# Shaping a minibinder against a DUF2000 protein

Our target was a DUF2000 domain-containing protein from Spirochaetota. Its binding site combined a C-terminal helix and tail with a neighboring loop and nearby strand and helix residues.

The target sequence: MKAAIIVDTALPLGLIANSAAVLGASLGALHPEIIGEDLADLSGRRHAGITGLPIPILGADKERLRKLVDSAEHDDDIDFIAFNDVAQRCKSYKEYSELLATVPSDTLRYLALLVVGKKQAVNRLTGSLPLAK

The starting binder, 92 residues long: GKYDHKKLIALLRKYVLGFAKKFGFKDPKEYMEDVVEQAKDHLDEIDRNLIKDVKNIMMNTAVDFGELTPENDAAMEKEIEKMLRKVKRKLQ

Modelled complex:
């Protein structure tokens, strides 16, 4: 299993980080088995479990992100979760649900995309995208 | 395609393995095999821009292997570009 998060590199750093964090939370719910056990270091301090699965953060522009979402939707070996501009603006999930219902798909702007699935399928989809900078 | 893909893959196997050993990767052969398999899936993109696309594959895969660090990021990227300029010259 492999995961990757693709972000819109035109966003400010804080929005990139927020978009990746939001999708990371969804990944943890979708695949709770990726979270490792709590660990002790040499001094005996406890560290809460974190993902054992590497999650590269890759960059794309908004047009490429839309194409990636469309491609992921048609790949049976991949689960995907997209973070869109409507979600980013809303204060609550109730507001998000109400507003999103009024938005045509072709007007959505994707800020980030999580893909997770078979290693070769994720690799084919993410292509040779650069690490986000 | 634009490049001889059999020659490209052979060069990548050699040079990526050497790179991974130079940087002290824990599993340099496995890193090289992963990069090569990804390159095979992206030959059309590589034909358009070899250095950019193979560098992206190598940098992304270094994250997966736990080998990219804040301390080595710039040096690794520079060495990858240098290596890939060599590969490109050998293909031309």
């Amino acid at each position: 299993m492999k995961a990757a998060i693709i972000v819109d590199t035109a966003l400010p750093l804080g929005l990139i980080a927020n978009s990746a964090a939001v999708l990371g939370a969804s990944l943890g719910a979708l695949h709770p088995e990726i979270i490792g056990e709590d660990l002790a270091d040499l001094s005996g301090r406890r560290h809460a479990g974190i993902t054992g699965l590497p999650i590269p953060i890759l960059g794309a522009d908004k047009e490429r992100l839309r194409k990636l979402v469309d491609s992921a939707e048609h790949d049976d070996d991949i689960d995907f979760i997209a973070f869109n501009d409507v979600a980013q603006r809303c204060k609550s999930y109730k507001e998000y649900s109400e507003l999103l219902a009024t938005v045509p798909s072709d007007t959505l702007r994707y800020l980030a995309l999580l893909v997770v699935g078979k290693k070769q399928a994720v690799n084919r989809l993410t292509g040779s995208l650069p690490l986000a900078k | 395609g634009k490049y001889d893909h059999k020659k490209l893959i052979a060069l990548l196997r050699k040079y990526v393995l050497g790179f991974a050993k130079k940087f002290g990767f824990k599993d340099p052969k496995e890193y090289m095999e992963d990069v090569v398999e990804q390159a095979k899936d992206h030959l059309d993109e590589i034909d358009r821009n070899l250095i950019k696309d193979v560098k992206n594959i190598m940098m992304n895969t270094a994250v997966d292997f736990g080998e990219l660090t804040p301390e080595n990021d710039a040096a690794m990227e520079k060495e990858i570009e240098k290596m890939l300029r060599k590969v490109k010259r050998k293909l031309q």

Every structure and binding outcome here was computed, not measured.

Initially, binder helix 2 lay against target K119, N123 and R124, helix 3 met P56, L58 and the tail from S128 to L131, and helix 4 reached K133. We'll compare each variant with its parent sequence, the best design up to that point.

## 1. D34Y and V63L

For the D34Y, V63L variant, the prediction was a large loss of binding relative to the parent sequence. Binder D34 had formed a salt bridge with target K119, while V63 rested on target P56 and L131. The variant had no reliable placement, leaving the cause unresolved, and we set it aside.

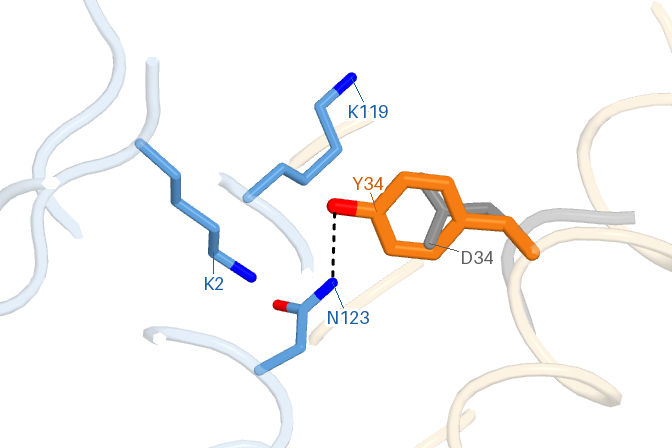
D34Y near target K2, K119 and N123, with the old side chain gray, the new one orange and target residues blue. In every panel, a dashed line is a polar contact in that particular model; a bond that most other predictions lack is treated as absent in the text.

## 2. E45D and I57G

With E45D and I57G, the binder was predicted to bind about as tightly. The shorter D45 kept a hydrogen bond to target S128 but lost the salt bridge to R64, suggesting that bridge was dispensable here. Binder position 57 only grazed the target either way. Neither replacement was kept.

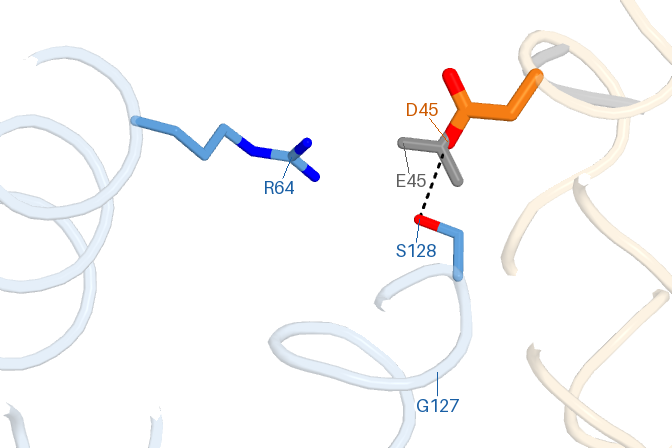
E45D beside target R64, G127 and S128.

## 3. Q38V and N56L

After Q38V and N56L, the modelled binder held on more loosely than the parent sequence, which stayed. Binder Q38 had rested against target N123, and N56 had hydrogen-bonded to the backbone of target S128. Leucine's side chain cannot make that bond, a possible explanation, though no dependable pose emerged.

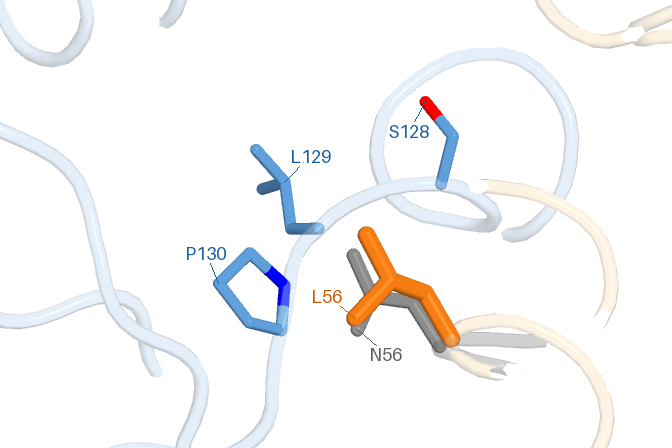
N56L with target S128, L129 and P130.

## 4. E45R and E77P

For E45R with E77P, predicted binding was on a par with the parent sequence. Binder R45 still hydrogen-bonded to target S128, but put positive charge beside target R64. Proline removed the salt bridge to target K133, and binder N60 lost its bond to target L129. These changes seemed tolerated, but weren't carried forward.

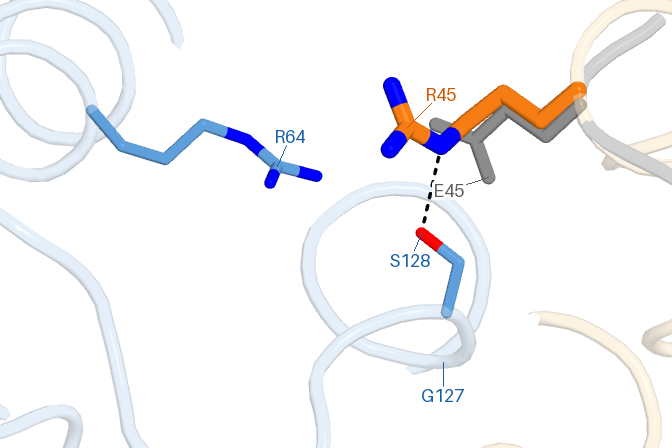
E45R near target R64, G127 and S128.

## 5. D53L and V63M

With D53L and V63M, the binder was expected to bind less tightly, so both were dropped. Binder D53 had only brushed target S128, whereas V63 sat on target P56 and L131. Flexible methionine may have suited that patch poorly, but the pose was too uncertain to tell.

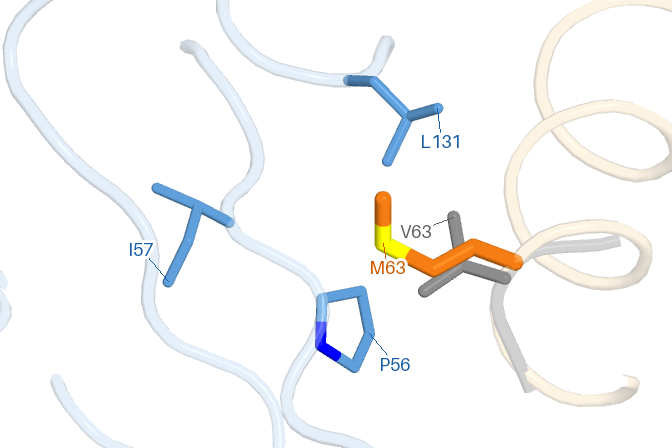
V63M with target P56, I57 and L131.

## 6. E45H and L68V

After E45H and L68V, the predicted hold was looser, and the parent sequence stood. Binder E45 had engaged target R64 and S128, while loop residue L68 skimmed target L131. Without a trustworthy new pose, contacts couldn't explain the loss.

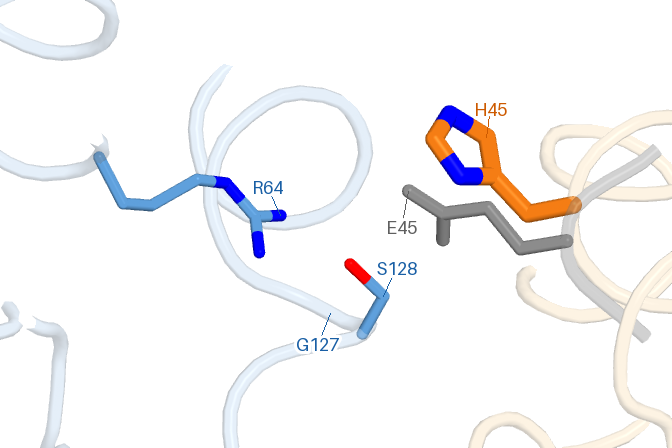
E45H beside target R64, G127 and S128.

## 7. H42N and N56I

For H42N with N56I, the computed result was a loss of binding. Binder H42 and N56 had hydrogen-bonded to the target backbone at N123 and S128, respectively. A nonpolar residue at 56 may again have hurt, although the variant couldn't be placed confidently. We kept neither replacement.

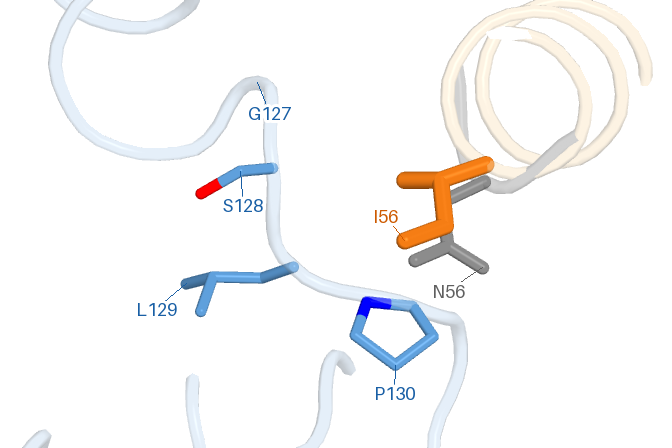
N56I against target G127, S128, L129 and P130.

## 8. V63F and D64S

With V63F and D64S, the binder was predicted to bind more tightly. On helix 3, F63 retained valine's contacts with target P56 and L131 and also reached I55. Binder S64 gave up the salt bridge to target K2, leaving only glancing contacts. The ring's broader nonpolar surface plausibly helped, though serine may have contributed. Both entered the parent sequence.

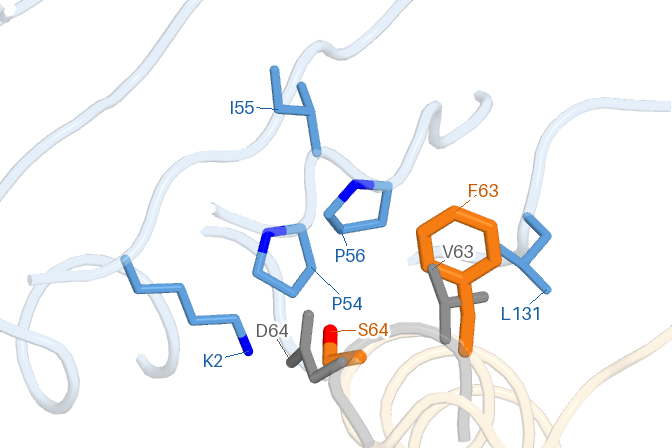
V63F and D64S with target K2, P54, I55, P56 and L131.

## 9. E45Q and I57L

After E45Q and I57L, the modelled binder held on more loosely than its new parent. Neutral Q45 kept the bond to target S128 but not the R64 salt bridge, while binder L57 settled against target G127. Losing that bridge had been tolerated earlier, so the cause was unclear. Both were discarded.

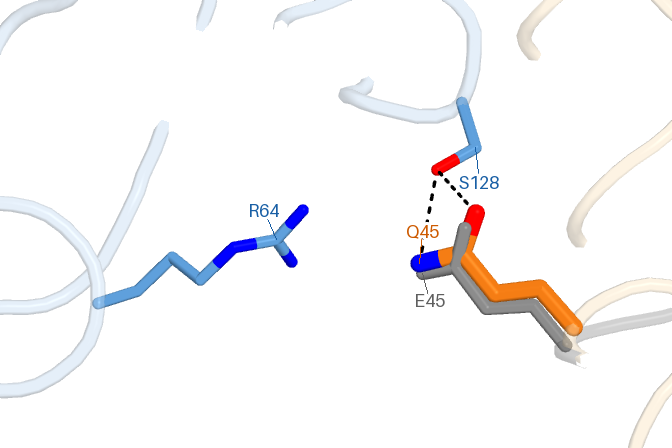
E45Q near target R64 and S128.

## 10. L68N and E77N

For the L68N, E77N variant, predicted binding roughly matched the parent sequence, which we retained. Binder position 68 still just brushed target L131, and N77 traded the salt bridge with target K133 for a faint contact. Again, that bridge seemed expendable.

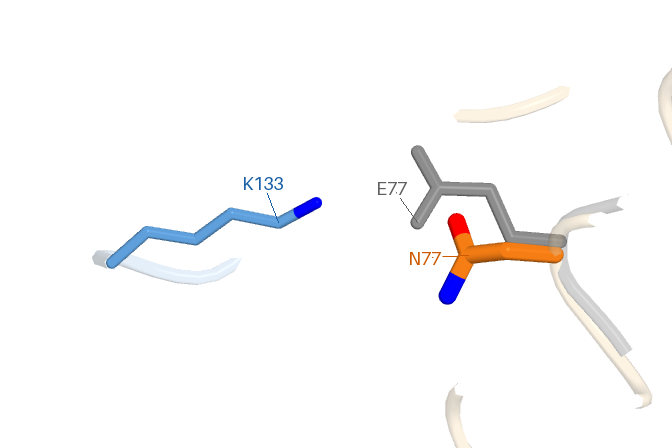
E77N beside target K133.

## 11. Q38I and D73E

With Q38I and D73E, the binder was predicted to bind far more tightly. On helix 2, I38 kept contact with target N123 and added G127, while E73, like the aspartate before it, scarcely reached target K133. Binder I57 now pressed against target S128, and N60 gained a hydrogen bond to the backbone of target T126. Isoleucine may have seated the helices better, though it wasn't tested alone. Both were carried forward.

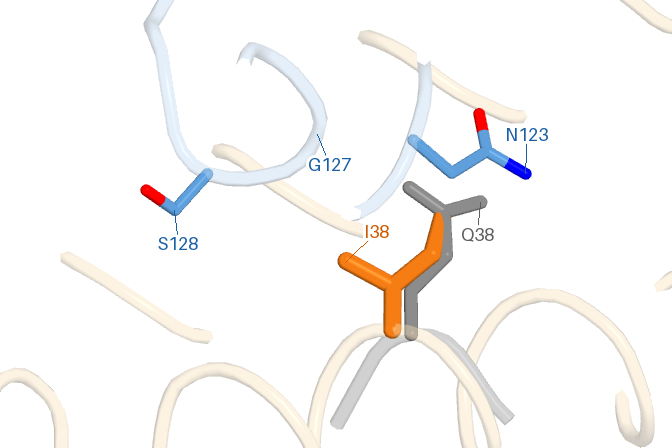
Q38I with target N123, G127 and S128.

## 12. I38H and N60Q

After I38H and N60Q, the computed hold was far looser than the parent's. Binder H38 exchanged packing on target G127 for a backbone hydrogen bond. The longer Q60 missed target T126, and binder E45 lost its bond to target S128. New hydrogen bonds from binder D41 and H42 apparently couldn't compensate, and we dropped the pair.

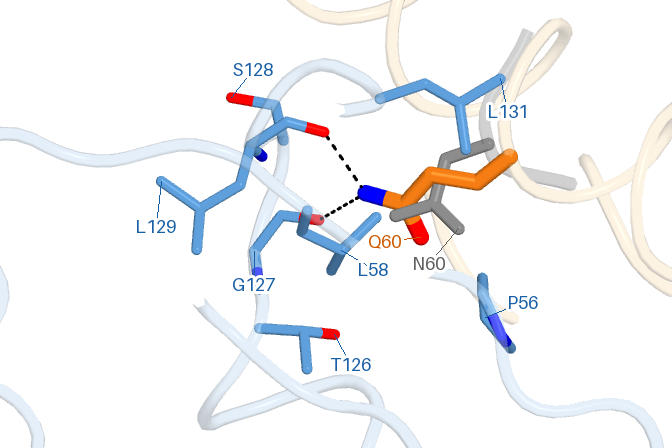
N60Q among target P56, L58, T126 to L129, and L131.

## 13. D53E and F63L

For D53E with F63L, the prediction was a large loss of binding, so neither stayed. Binder position 53 remained marginal, but L63 lost phenylalanine's contact with target I55, and binder E45 let go of target R64 and S128. This supported the idea that the ring's reach mattered.

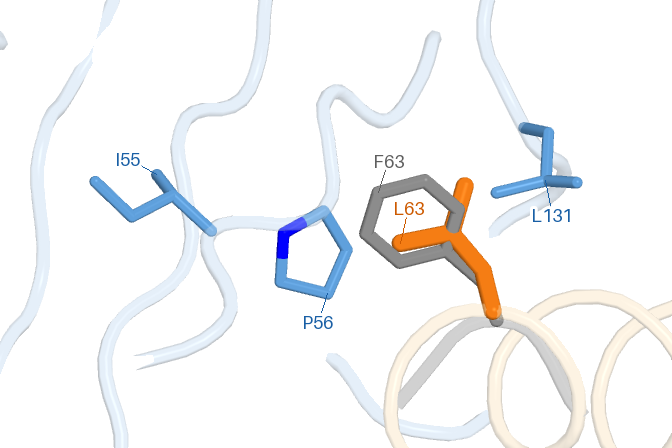
F63L against target I55, P56 and L131.

## 14. I57N and N60M

With I57N and N60M, the binder was expected to bind far less tightly. M60 lay against target P56 and L58 but couldn't reproduce asparagine's hydrogen bonds to the target backbone at T126, G127 and L129, probably a costly trade. Binder N57 lost packing against target S128, and binder E45 lost both partners. The parent sequence remained.

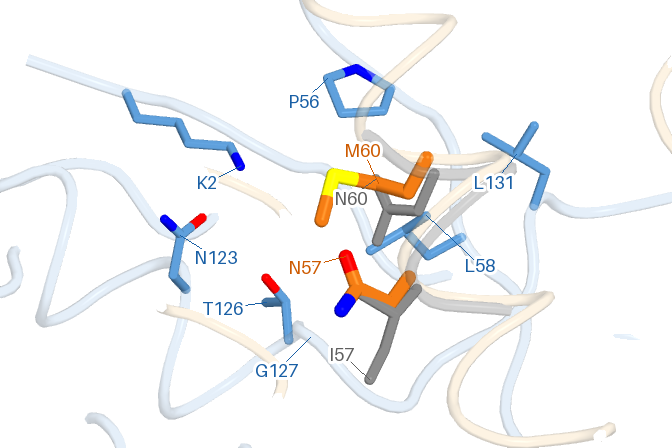
N60M and I57N with target K2, P56, L58, N123, T126, G127 and L131.

## 15. N56F and M59F

After N56F and M59F, the modelled binder held on far more loosely than the parent sequence. Binder F56 still met target P130 but lost the S128 backbone bond and L129 packing, while F59 only grazed target L131. New polar contacts from binder D41 and H42 accompanied the loss of E77's salt bridge. Aromatic bulk seemed a poor substitute for backbone recognition, and both were rejected.

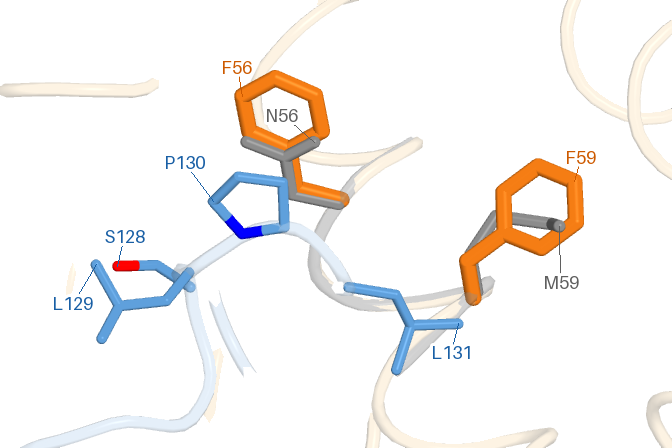
N56F and M59F near target S128, L129, P130 and L131.

## 16. G1S and D53Y

For G1S with D53Y, predicted binding showed a gain over the parent sequence, and both were kept. Binder S1 made no lasting contact and Y53 merely brushed target S128, so direct contacts didn't explain it. Binder H42 exchanged packing on target R124 for hydrogen bonds to target S128 and the N123 backbone, perhaps an indirect benefit.

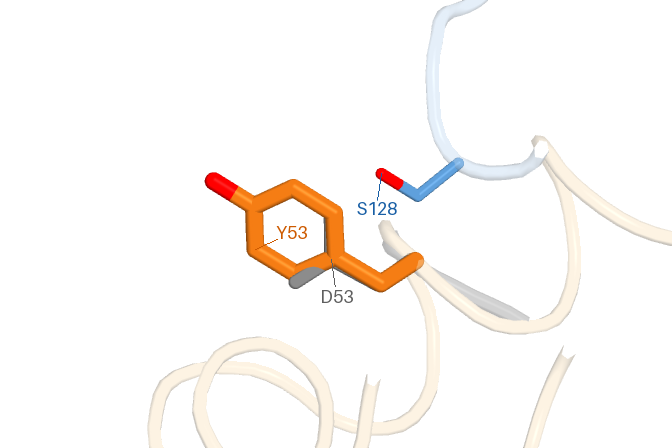
D53Y beside target S128.

## What this target wants from a binder

The best design carried G1S, Q38I, D53Y, V63F, D64S and D73E. It had a confidently modelled interface and was predicted to bind far better than the start.

Its sequence: SKYDHKKLIALLRKYVLGFAKKFGFKDPKEYMEDVVEIAKDHLDEIDRNLIKYVKNIMMNTAFSFGELTPENEAAMEKEIEKMLRKVKRKLQ

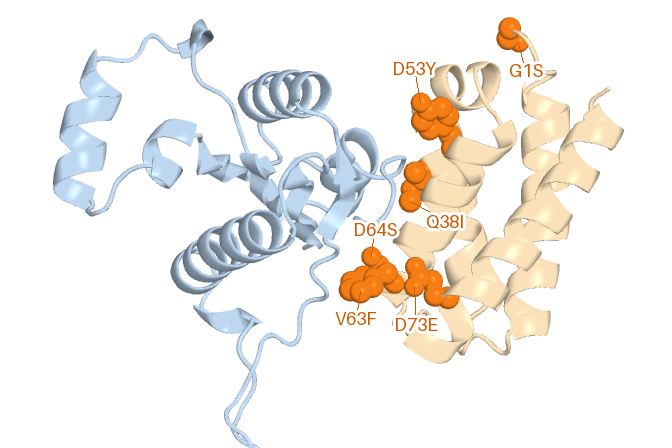
The final complex, with the target pale blue, the binder pale orange and side chains differing from the start as orange spheres.

So what did the predictions favor? Replacements always came in pairs, so each lesson is an inference. They favored nonpolar packing at two binder positions: aromatic F63 across target I55, P56 and L131, and branched I38 against target N123 and G127. Along the target's exposed backbone from N123 to L129, they favored hydrogen-bonding side chains: binder H42, N56 and N60.

The salt bridges from binder E45 and E77 looked more negotiable, although histidine and glutamine at 45 appeared in losing variants. Binder D34 kept its bridge to target K119, with its individual value unresolved. The predictions argued against hydrophobic residues at binder position 56, longer side chains at 60, and leucine or methionine at 63.